# Mutating a minibinder against the protease Prp

The target is the ribosomal processing cysteine protease Prp from Tissierellales.

Target sequence: MIKVKILRNSEGGIVGYNVEGHSGYSRKGRDIVCAAVSILTQNSLIALHEVCGVDEENIKYYIDDKEGILKVLLQGNLNEVQRNNVYIVLSTMELGIKNLMESYPENVRLEDEEV

Starting binder sequence: QEESEREAIRSVLRSALIAFRANYVADERSGGGGSEEFLKLIRKLREAIENIDSFDEEEIAEALSDLASSFREFLLAYRFRR

Structure prediction before any mutation:
């Protein structure tokens, strides 16, 4: 089971996300569910800097390939434009995860967490 | 539910291509150098989308694994570009 957590502040804005675990889906040692989640979540990390304009110093992230971990947390004061762009980008990622979860309900879980 | 699974994968790839093209355009506007790495990954995404209907399950798995590795390599190399 891969767990994707969307991290929200008290105002409902998205401030980060965590990806943990292994899908448990394997055919001949190939985990297409893990690969699909990785594509969505890593692409979104790039977009936080490139599309949303969030400075690298305000993007805290941690990757551990052996444990299947990607953790992303936005820090510092983002302006209104940055916050709106982050919300759109990460909501689009969330939609992609929801679509994947509809076809792989035993392999992917999507959760919200208030921070 | 093989067709439902293929549609979910197709949706993932389309979403990734749209977002990554936006990343490329944003990088170009900021003077990031319009790197070959962006275009190479965009090409891989487009090719996967164009061929996914003809792929069997093993080919889908291989294509997604290759893409995921390519994104990982891009992410690790990219953070050093300024």
């Amino acid at each position: 089971m891969i767990k994707v957590k969307i991290l929200r502040n008290s105002e409902g804005g998205i401030v980060g996300y965590n990806v943990e675990g292994h899908s448990g889906y394997s055919r001949k040692g190939r985990d297409i569910v893990c690969a699909a989640v990785s594509i969505l979540t890593q692409n979104s990390l790039i977009a936080l800097h490139e599309v949303c304009g969030v400075d690298e110093e305000n993007i805290k992230y941690y990757i551990d390939d052996k444990e299947g971990i990607l953790k992303v947390l936005l820090q510092g004061n983002l302006n209104e434009v940055q916050r709106n762009n982050v919300y759109i980008v990460l909501s689009t990622m969330e939609l992609g995860i929801k679509n994947l979860m509809e076809s792989y309900p035993e392999n992917v879980r999507l959760e919200d967490e208030e921070v | 539910q093989e067709e439902s699974e293929r549609e979910a994968i197709r949706s993932v790839l389309r979403s990734a291509l749209i977002a990554f093209r936006a990343n490329y355009v944003a990088d170009e506007r900021s003077g990031g150098g319009g790197s070959e790495e962006f275009l190479k990954l965009i090409r891989k995404l487009r090719e996967a989308i164009e061929n996914i209907d003809s792929f069997d399950e093993e080919e889908i798995a291989e294509a997604l694994s290759d893409l995921a590795s390519s994104f990982r390599e891009f992410l690790l190399a990219y953070r050093f570009r300024r």

Every structure and binding outcome described here is a computed prediction, with no measurement behind it.

## The helix faces opposite target residues 32 to 40

The first step mutates leucine 67 to aspartate in the binder's third helix, and the result is a large predicted loss. Leu67 rests against the target's Ile39, whereas with Asp67 the binder cannot be placed on the target with confidence. The likely cause is the cost of pressing a charged group against a hydrocarbon surface. The starting design remains the template, meaning the best design so far, on which the next mutation is made.

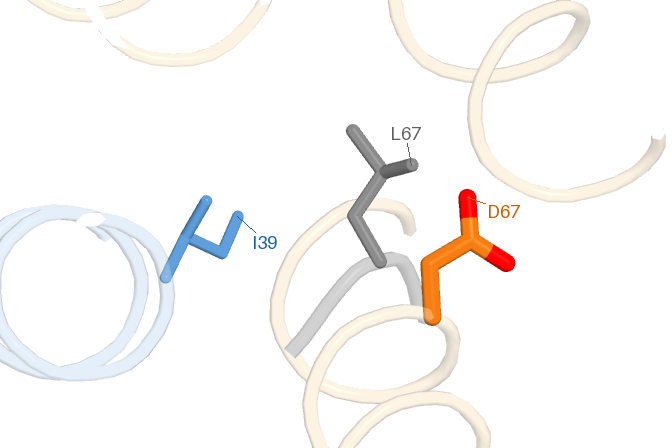
Binder leucine 67 to aspartate beside target Ile39, with the old side chain in gray, the new one in orange and the target's residue in blue. Each close-up shows one of several predicted models, with close polar atoms joined by dashes; the discussion ignores those that don't recur across predictions.

Changing leucine 64 to methionine, one turn earlier in that helix, is predicted to be advantageous. Leu64 touches the target's Ile32, while Met64 lies across its Ala35, Ala36 and Ile39. The longer, unbranched side chain probably follows this nonpolar surface more easily. Elsewhere, binder Ile9 takes up contact with target Ile32 and binder Asn23 gains a hydrogen bond to the backbone of target Asn43, though binder Leu67 eases away from Ile39. Met64 enters the template.

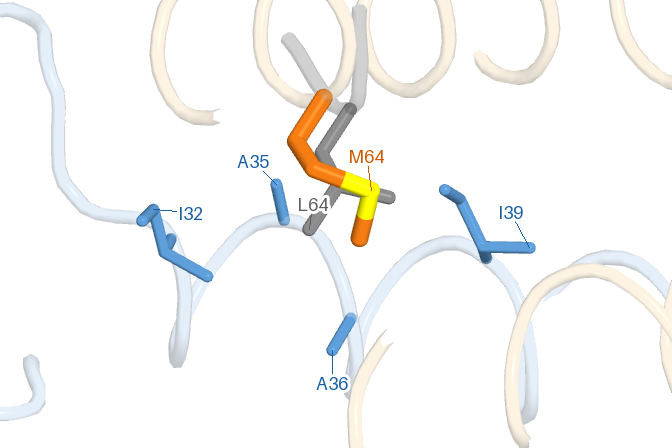
Binder leucine 64 to methionine, with target Ile32, Ala35, Ala36 and Ile39.

The next step mutates the binder's leucine 67 to isoleucine, which is predicted to be tolerated, with no real change. In the template, Leu67 only grazes target Ile39, and Ile67 restores a fuller contact to no evident benefit. Taken with the aspartate result, this suggests that nonpolar character matters more here than the exact branching of the side chain. The template keeps Leu67.

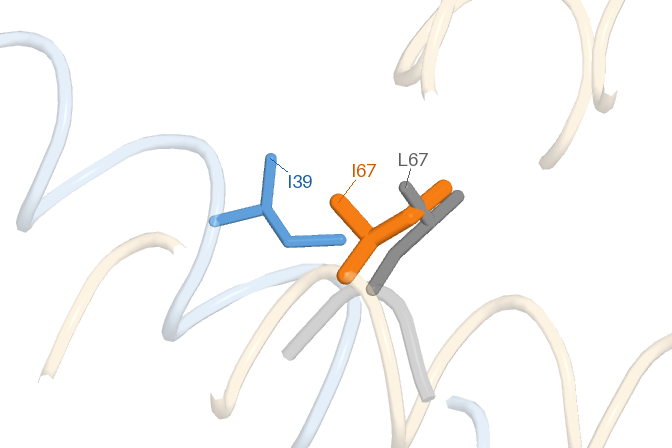
Binder leucine 67 to isoleucine, next to target Ile39.

In the binder's first helix, mutating valine 12 to tyrosine makes predicted affinity decrease sharply. Val12 sits against the target's Ala36 and Leu40, and the Tyr12 variant yields no reliable bound arrangement. There are thus no new contacts to inspect, but a reasonable inference is that a space suited to a compact valine cannot hold a large ring with a polar tip. Val12 stays.

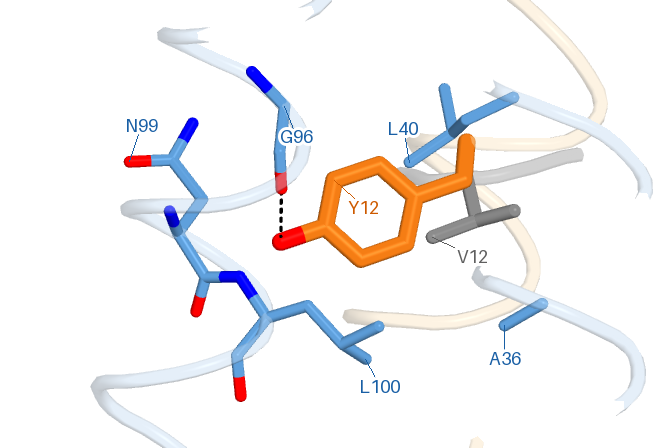
Binder valine 12 to tyrosine, among target Ala36, Leu40, Gly96, Asn99 and Leu100.

## The edge around target His49 and Glu50

Near the end of the binder's third helix, phenylalanine 80 to histidine leaves predicted affinity about where it was. Phe80 contacts the target's Leu45, His49, Glu56, Ile59 and Tyr61, while the more polar His80 has no lasting partner. Other binder residues gain contacts, however: Arg72 meets target Ile63, Arg79 meets target Tyr61, and Arg82 forms a salt bridge with target Glu50. These may offset the loss, or the phenyl ring may contribute less than its many neighbors suggest. The template retains Phe80.

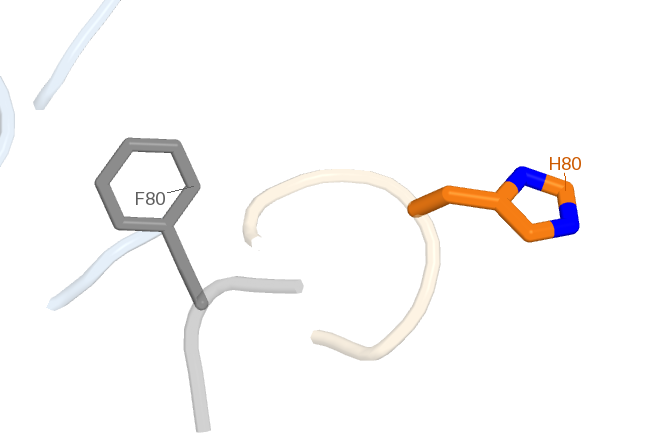
Binder phenylalanine 80 to histidine, with the old binder superimposed on the new pose and no target residue near enough to draw.

With alanine 26 mutated to glycine in the first helix, the design is expected to be a stronger binder. The methyl group of Ala26 touches the target's Glu50 and Val51, and Gly26 makes no consistent contact. The binder shifts on the target, bringing its Ala16, Ile18 and Phe20 against target Asn43, Thr92 and Ile46, respectively. It gives up the hydrogen bonds from its Ser4 to target Ser103 and from its Asn23 to the backbone of target Asn43, along with the contact between its Glu5 and target Tyr104. Removing the methyl may let the helix settle differently, although this exchange of contacts does not clearly explain the gain. Gly26 joins Met64 in the template.

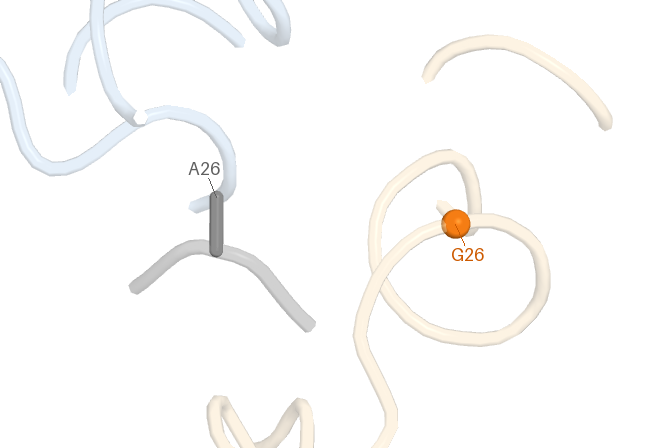
Binder alanine 26 to glycine, with the old binder overlaid on the new pose and no target residue within drawing range.

## The charged pairs at target Arg30

Mutating glutamate 62 to glutamine, in the binder's third helix, is predicted to be harmless but no help. Glu62 forms a salt bridge with the target's Arg30. Glutamine has nearly the same shape without the charge, and it only brushes that arginine. A salt bridge exposed to water often adds little, because both partners are well solvated when apart, and that may be the case here. The template is unchanged.

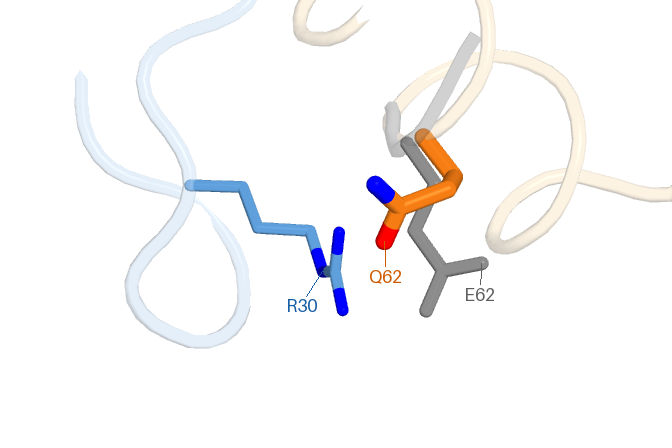
Binder glutamate 62 to glutamine, beside target Arg30.

One turn earlier in the binder, glutamate 58 to glutamine gives neither a predicted gain nor a predicted loss. Glu58 also pairs with target Arg30, and Gln58 is left with only a marginal contact. Either bridge therefore seems dispensable on its own. Each variant still has the other glutamate, so these steps do not show whether both could go at once. Glu58 is kept.

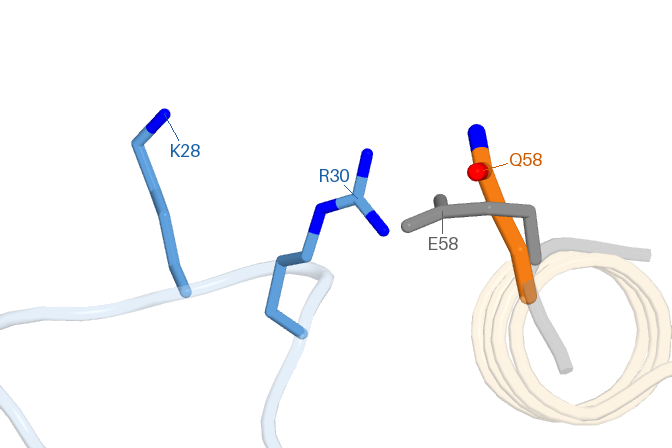
Binder glutamate 58 to glutamine, with target Lys28 and Arg30.

## The aromatic residues along target residues 43 to 56

The step from phenylalanine 74 to histidine, in the binder's third helix, is predicted to be neutral. Phe74 lies against the target's Ile46 and Glu50. His74 preserves the contact with Ile46 and forms a hydrogen bond to Glu50. Where a nonpolar residue and an acid sit side by side, either ring appears to fit, with the new bond perhaps making up for a smaller nonpolar surface. Phe74 remains in the template.

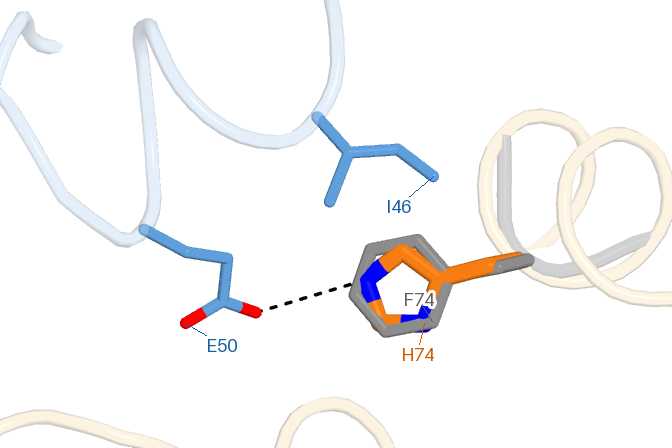
Binder phenylalanine 74 to histidine, with target Ile46 and Glu50.

In the binder's first helix, phenylalanine 20 to alanine is predicted to be damaging. The ring of Phe20 covers the target's Asn43, Ile46 and Ala47, whereas Ala20 hardly reaches Asn43. The binder moves, and its Ala16, Ile18 and Phe38 part from target Asn43, Thr92 and Val51, respectively. Its Ser4 and Glu5 regain their contacts with target Ser103 and Tyr104, but apparently not enough to compensate. The ring probably fills space that a methyl group leaves empty, and the template keeps it.

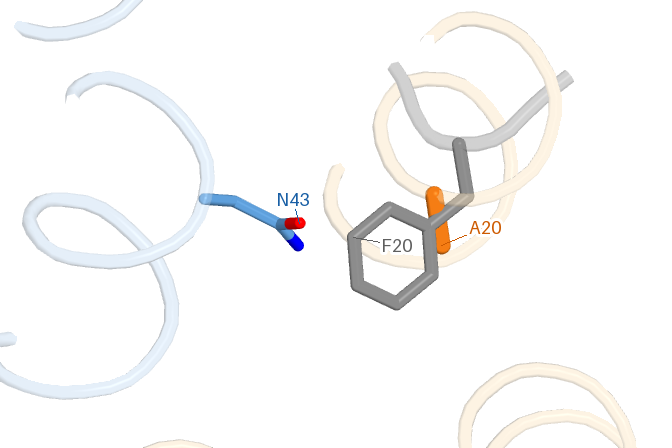
Binder phenylalanine 20 to alanine near target Asn43, with the old binder superimposed on the new pose.

When the binder's phenylalanine 20 is mutated to tyrosine, predicted affinity also decreases. Tyr20 still touches target Asn43 and Ala47 and adds a hydrogen bond to Asn43, but it trades target Ile46 for Val51. Binder Phe38 loses its own contact with Val51, and binder Ile9 and Met64 both lose target Ile32, while binder Ala68 gains target Ala35. Accommodating the hydroxyl may disturb more packing than its hydrogen bond is worth. Phe20 stays, favored over both a smaller and a more polar replacement.

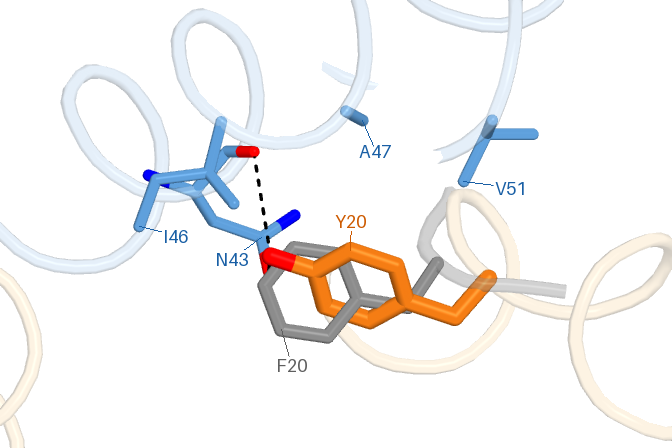
Binder phenylalanine 20 to tyrosine, with target Asn43, Ile46, Ala47 and Val51.

Tyrosine 78 to histidine, late in the binder's third helix, is predicted to be tolerated without any gain. In the current template Tyr78 leans on the target's His49 and Glu56, and the smaller His78 just skims Glu56. As at position 80, losing aromatic contacts makes little difference, which suggests that this end of the helix is forgiving. The mutation is not carried forward.

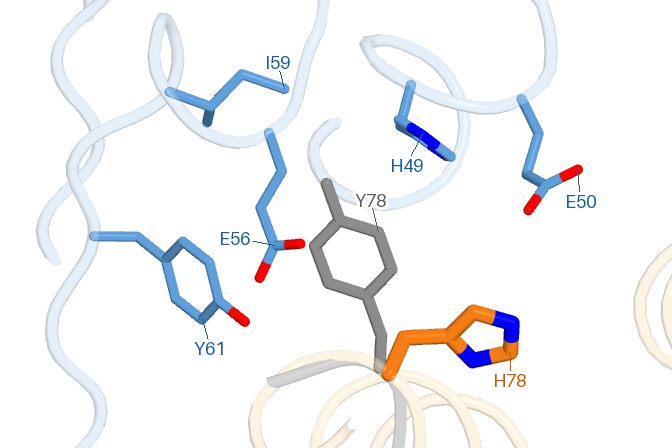
Binder tyrosine 78 to histidine, with target His49, Glu50, Glu56, Ile59 and Tyr61.

## The patch at target Gln42, Ile63 and Asp65

Mutating arginine 72 to isoleucine in the binder's third helix is predicted to be very harmful. Arg72 lies against the target's Asp65 and forms a salt bridge with it. Ile72 instead touches target Gln42 and Ile63, with a backbone hydrogen bond to Gln42. Binder Ala68 loses its own backbone bond to Gln42, binder Met64 leaves target Ile32, and the bridge from binder Glu58 to target Arg30 breaks. New contacts from binder Glu5 and Phe80 do not rescue the design. The likely difficulty is that a short nonpolar side chain can neither reach Asp65 nor balance its charge. Arg72 is retained.

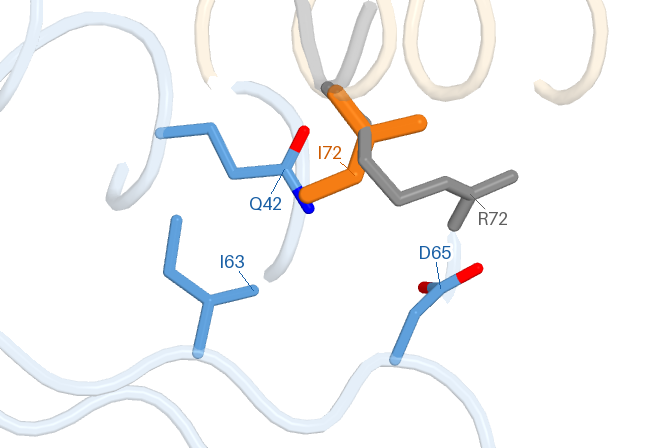
Binder arginine 72 to isoleucine, with target Gln42, Ile63 and Asp65.

The design with arginine 72 mutated to phenylalanine is expected to be a weaker binder than the template, though by less than the isoleucine variant. Phe72 reaches both Ile63 and Asp65 on the target and makes the backbone hydrogen bond to Gln42, but it cannot form the salt bridge. The binder again loses the Ala68 bond and the Glu58 bridge. The longer reach of the ring may soften the loss, while the two results together point to the value of a positive charge opposite Asp65. Unlike the individual bridges at target Arg30, this one appears to matter, and Arg72 stays.

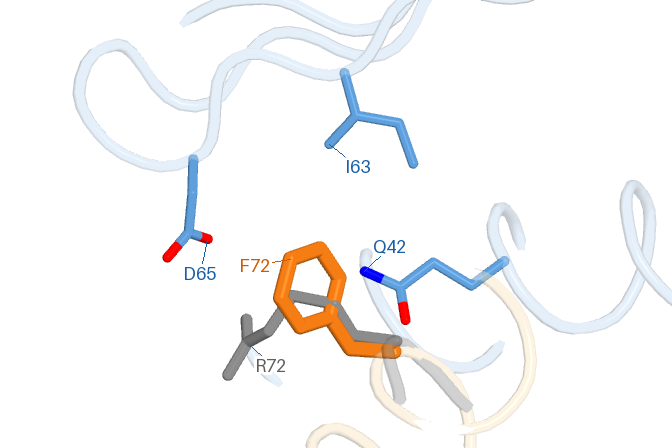
Binder arginine 72 to phenylalanine, beside target Gln42, Ile63 and Asp65.

## The first helix around target Asn43 and Ala47

Alanine 19 to leucine, in the binder's first helix, brings a predicted gain. Ala19 makes only glancing contact with the target's Asn43, Ala47, Val51, Val89 and Thr92, while Leu19 sits firmly against Asn43 and Ala47. The larger nonpolar side chain plausibly fills a gap that alanine leaves open. The binder also repositions: its Ser4 recovers hydrogen bonds to target Ser103 and its Glu5 returns to target Tyr104, while its Ala16, Ile18 and Phe20 lose their packing against target Asn43, Thr92 and Ile46, respectively. The benefit may come from the local fit, the shift or both. Leu19 is added to the template.

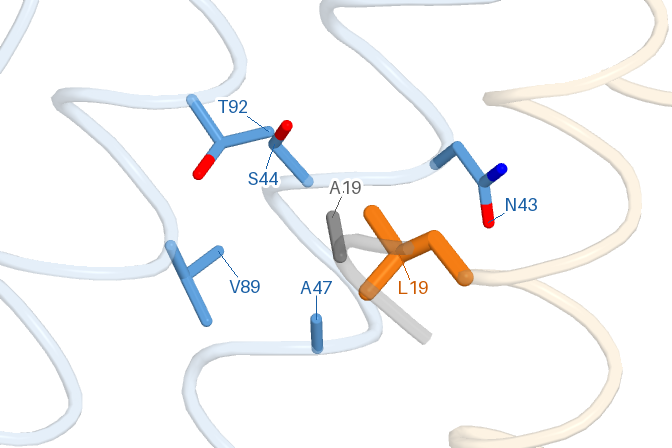
Binder alanine 19 to leucine, among target Asn43, Ser44, Ala47, Val89 and Thr92.

A turn further along the binder, asparagine 23 to glutamate is predicted to be harmful. Asn23 forms hydrogen bonds to the side chain of target Asn43 and to the backbone of target Asn43 and Ala47, while resting against target Ile46, Ala47 and Glu50. Glu23 keeps that packing and the bond to Ala47, and it adds target Val51, but both bonds to Asn43 disappear. An amide can donate as well as accept hydrogen bonds, whereas a carboxylate only accepts them. That difference, along with a new negative charge near Glu50, probably accounts for the loss. The template keeps Asn23.

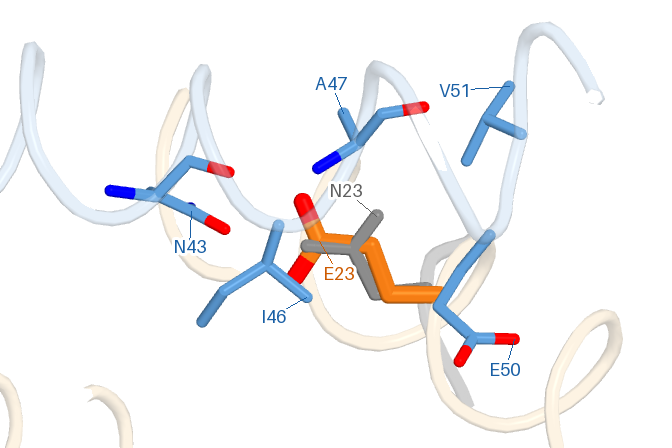
Binder asparagine 23 to glutamate, with target Asn43, Ile46, Ala47, Glu50 and Val51.

Mutating arginine 14 to threonine, also in the binder's first helix, leaves predicted affinity essentially unchanged. Neither side chain has a persistent contact with the target, so this position probably contributes little to the interface. Arg14 remains.

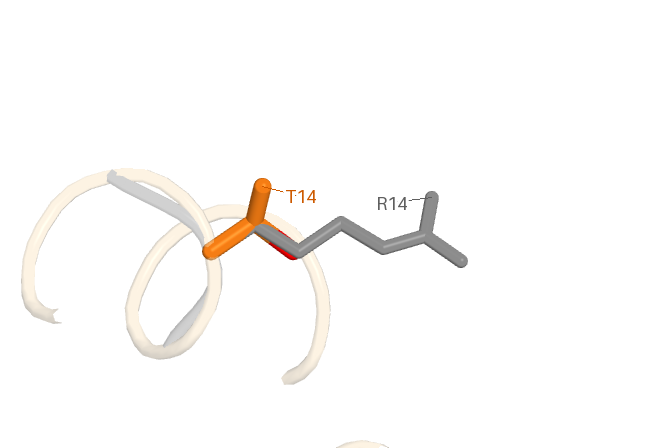
Binder arginine 14 to threonine, with no target residue close enough to show.

## The interface as a whole

The best design carries three mutations: leucine 64 to methionine, alanine 26 to glycine and alanine 19 to leucine. It is expected to be a much stronger binder than the starting design, and its interface is predicted with confidence.

Final binder sequence: QEESEREAIRSVLRSALILFRANYVGDERSGGGGSEEFLKLIRKLREAIENIDSFDEEEIAEAMSDLASSFREFLLAYRFRR

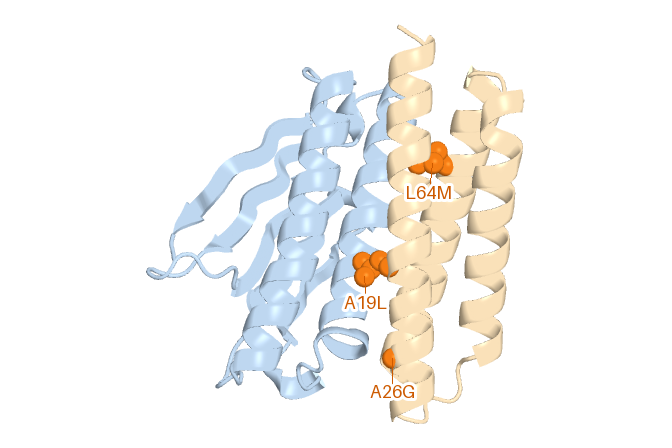
The whole final complex, with the target in pale blue, the binder in pale orange and the side chains that differ from the start as orange spheres.

The predictions favor a binder whose first and third helices cover the target's surface from Ile32 to Glu50 with closely fitted, mostly nonpolar side chains. On the binder, that means a compact valine at 12, leucine at 19, phenylalanine at 20, a flexible methionine at 64, and leucine or isoleucine at 67. Glycine is preferred to alanine at 26, possibly because it lets the helix settle. Binder Phe71 and Leu75 also lie in the interface, but no step tests them.

Two polar binder residues appear to be important: Asn23, whose amide bonds to target Asn43 and Ala47, and Arg72, whose charge pairs with target Asp65. Binder positions 14, 58, 62, 74, 78 and 80 each accept the one replacement tried. The changes that the predictions disfavor are an acid at 67 or 23, a bulky ring at 12, shrinking or hydroxylating the side chain at 20, and a nonpolar residue in place of the arginine at 72.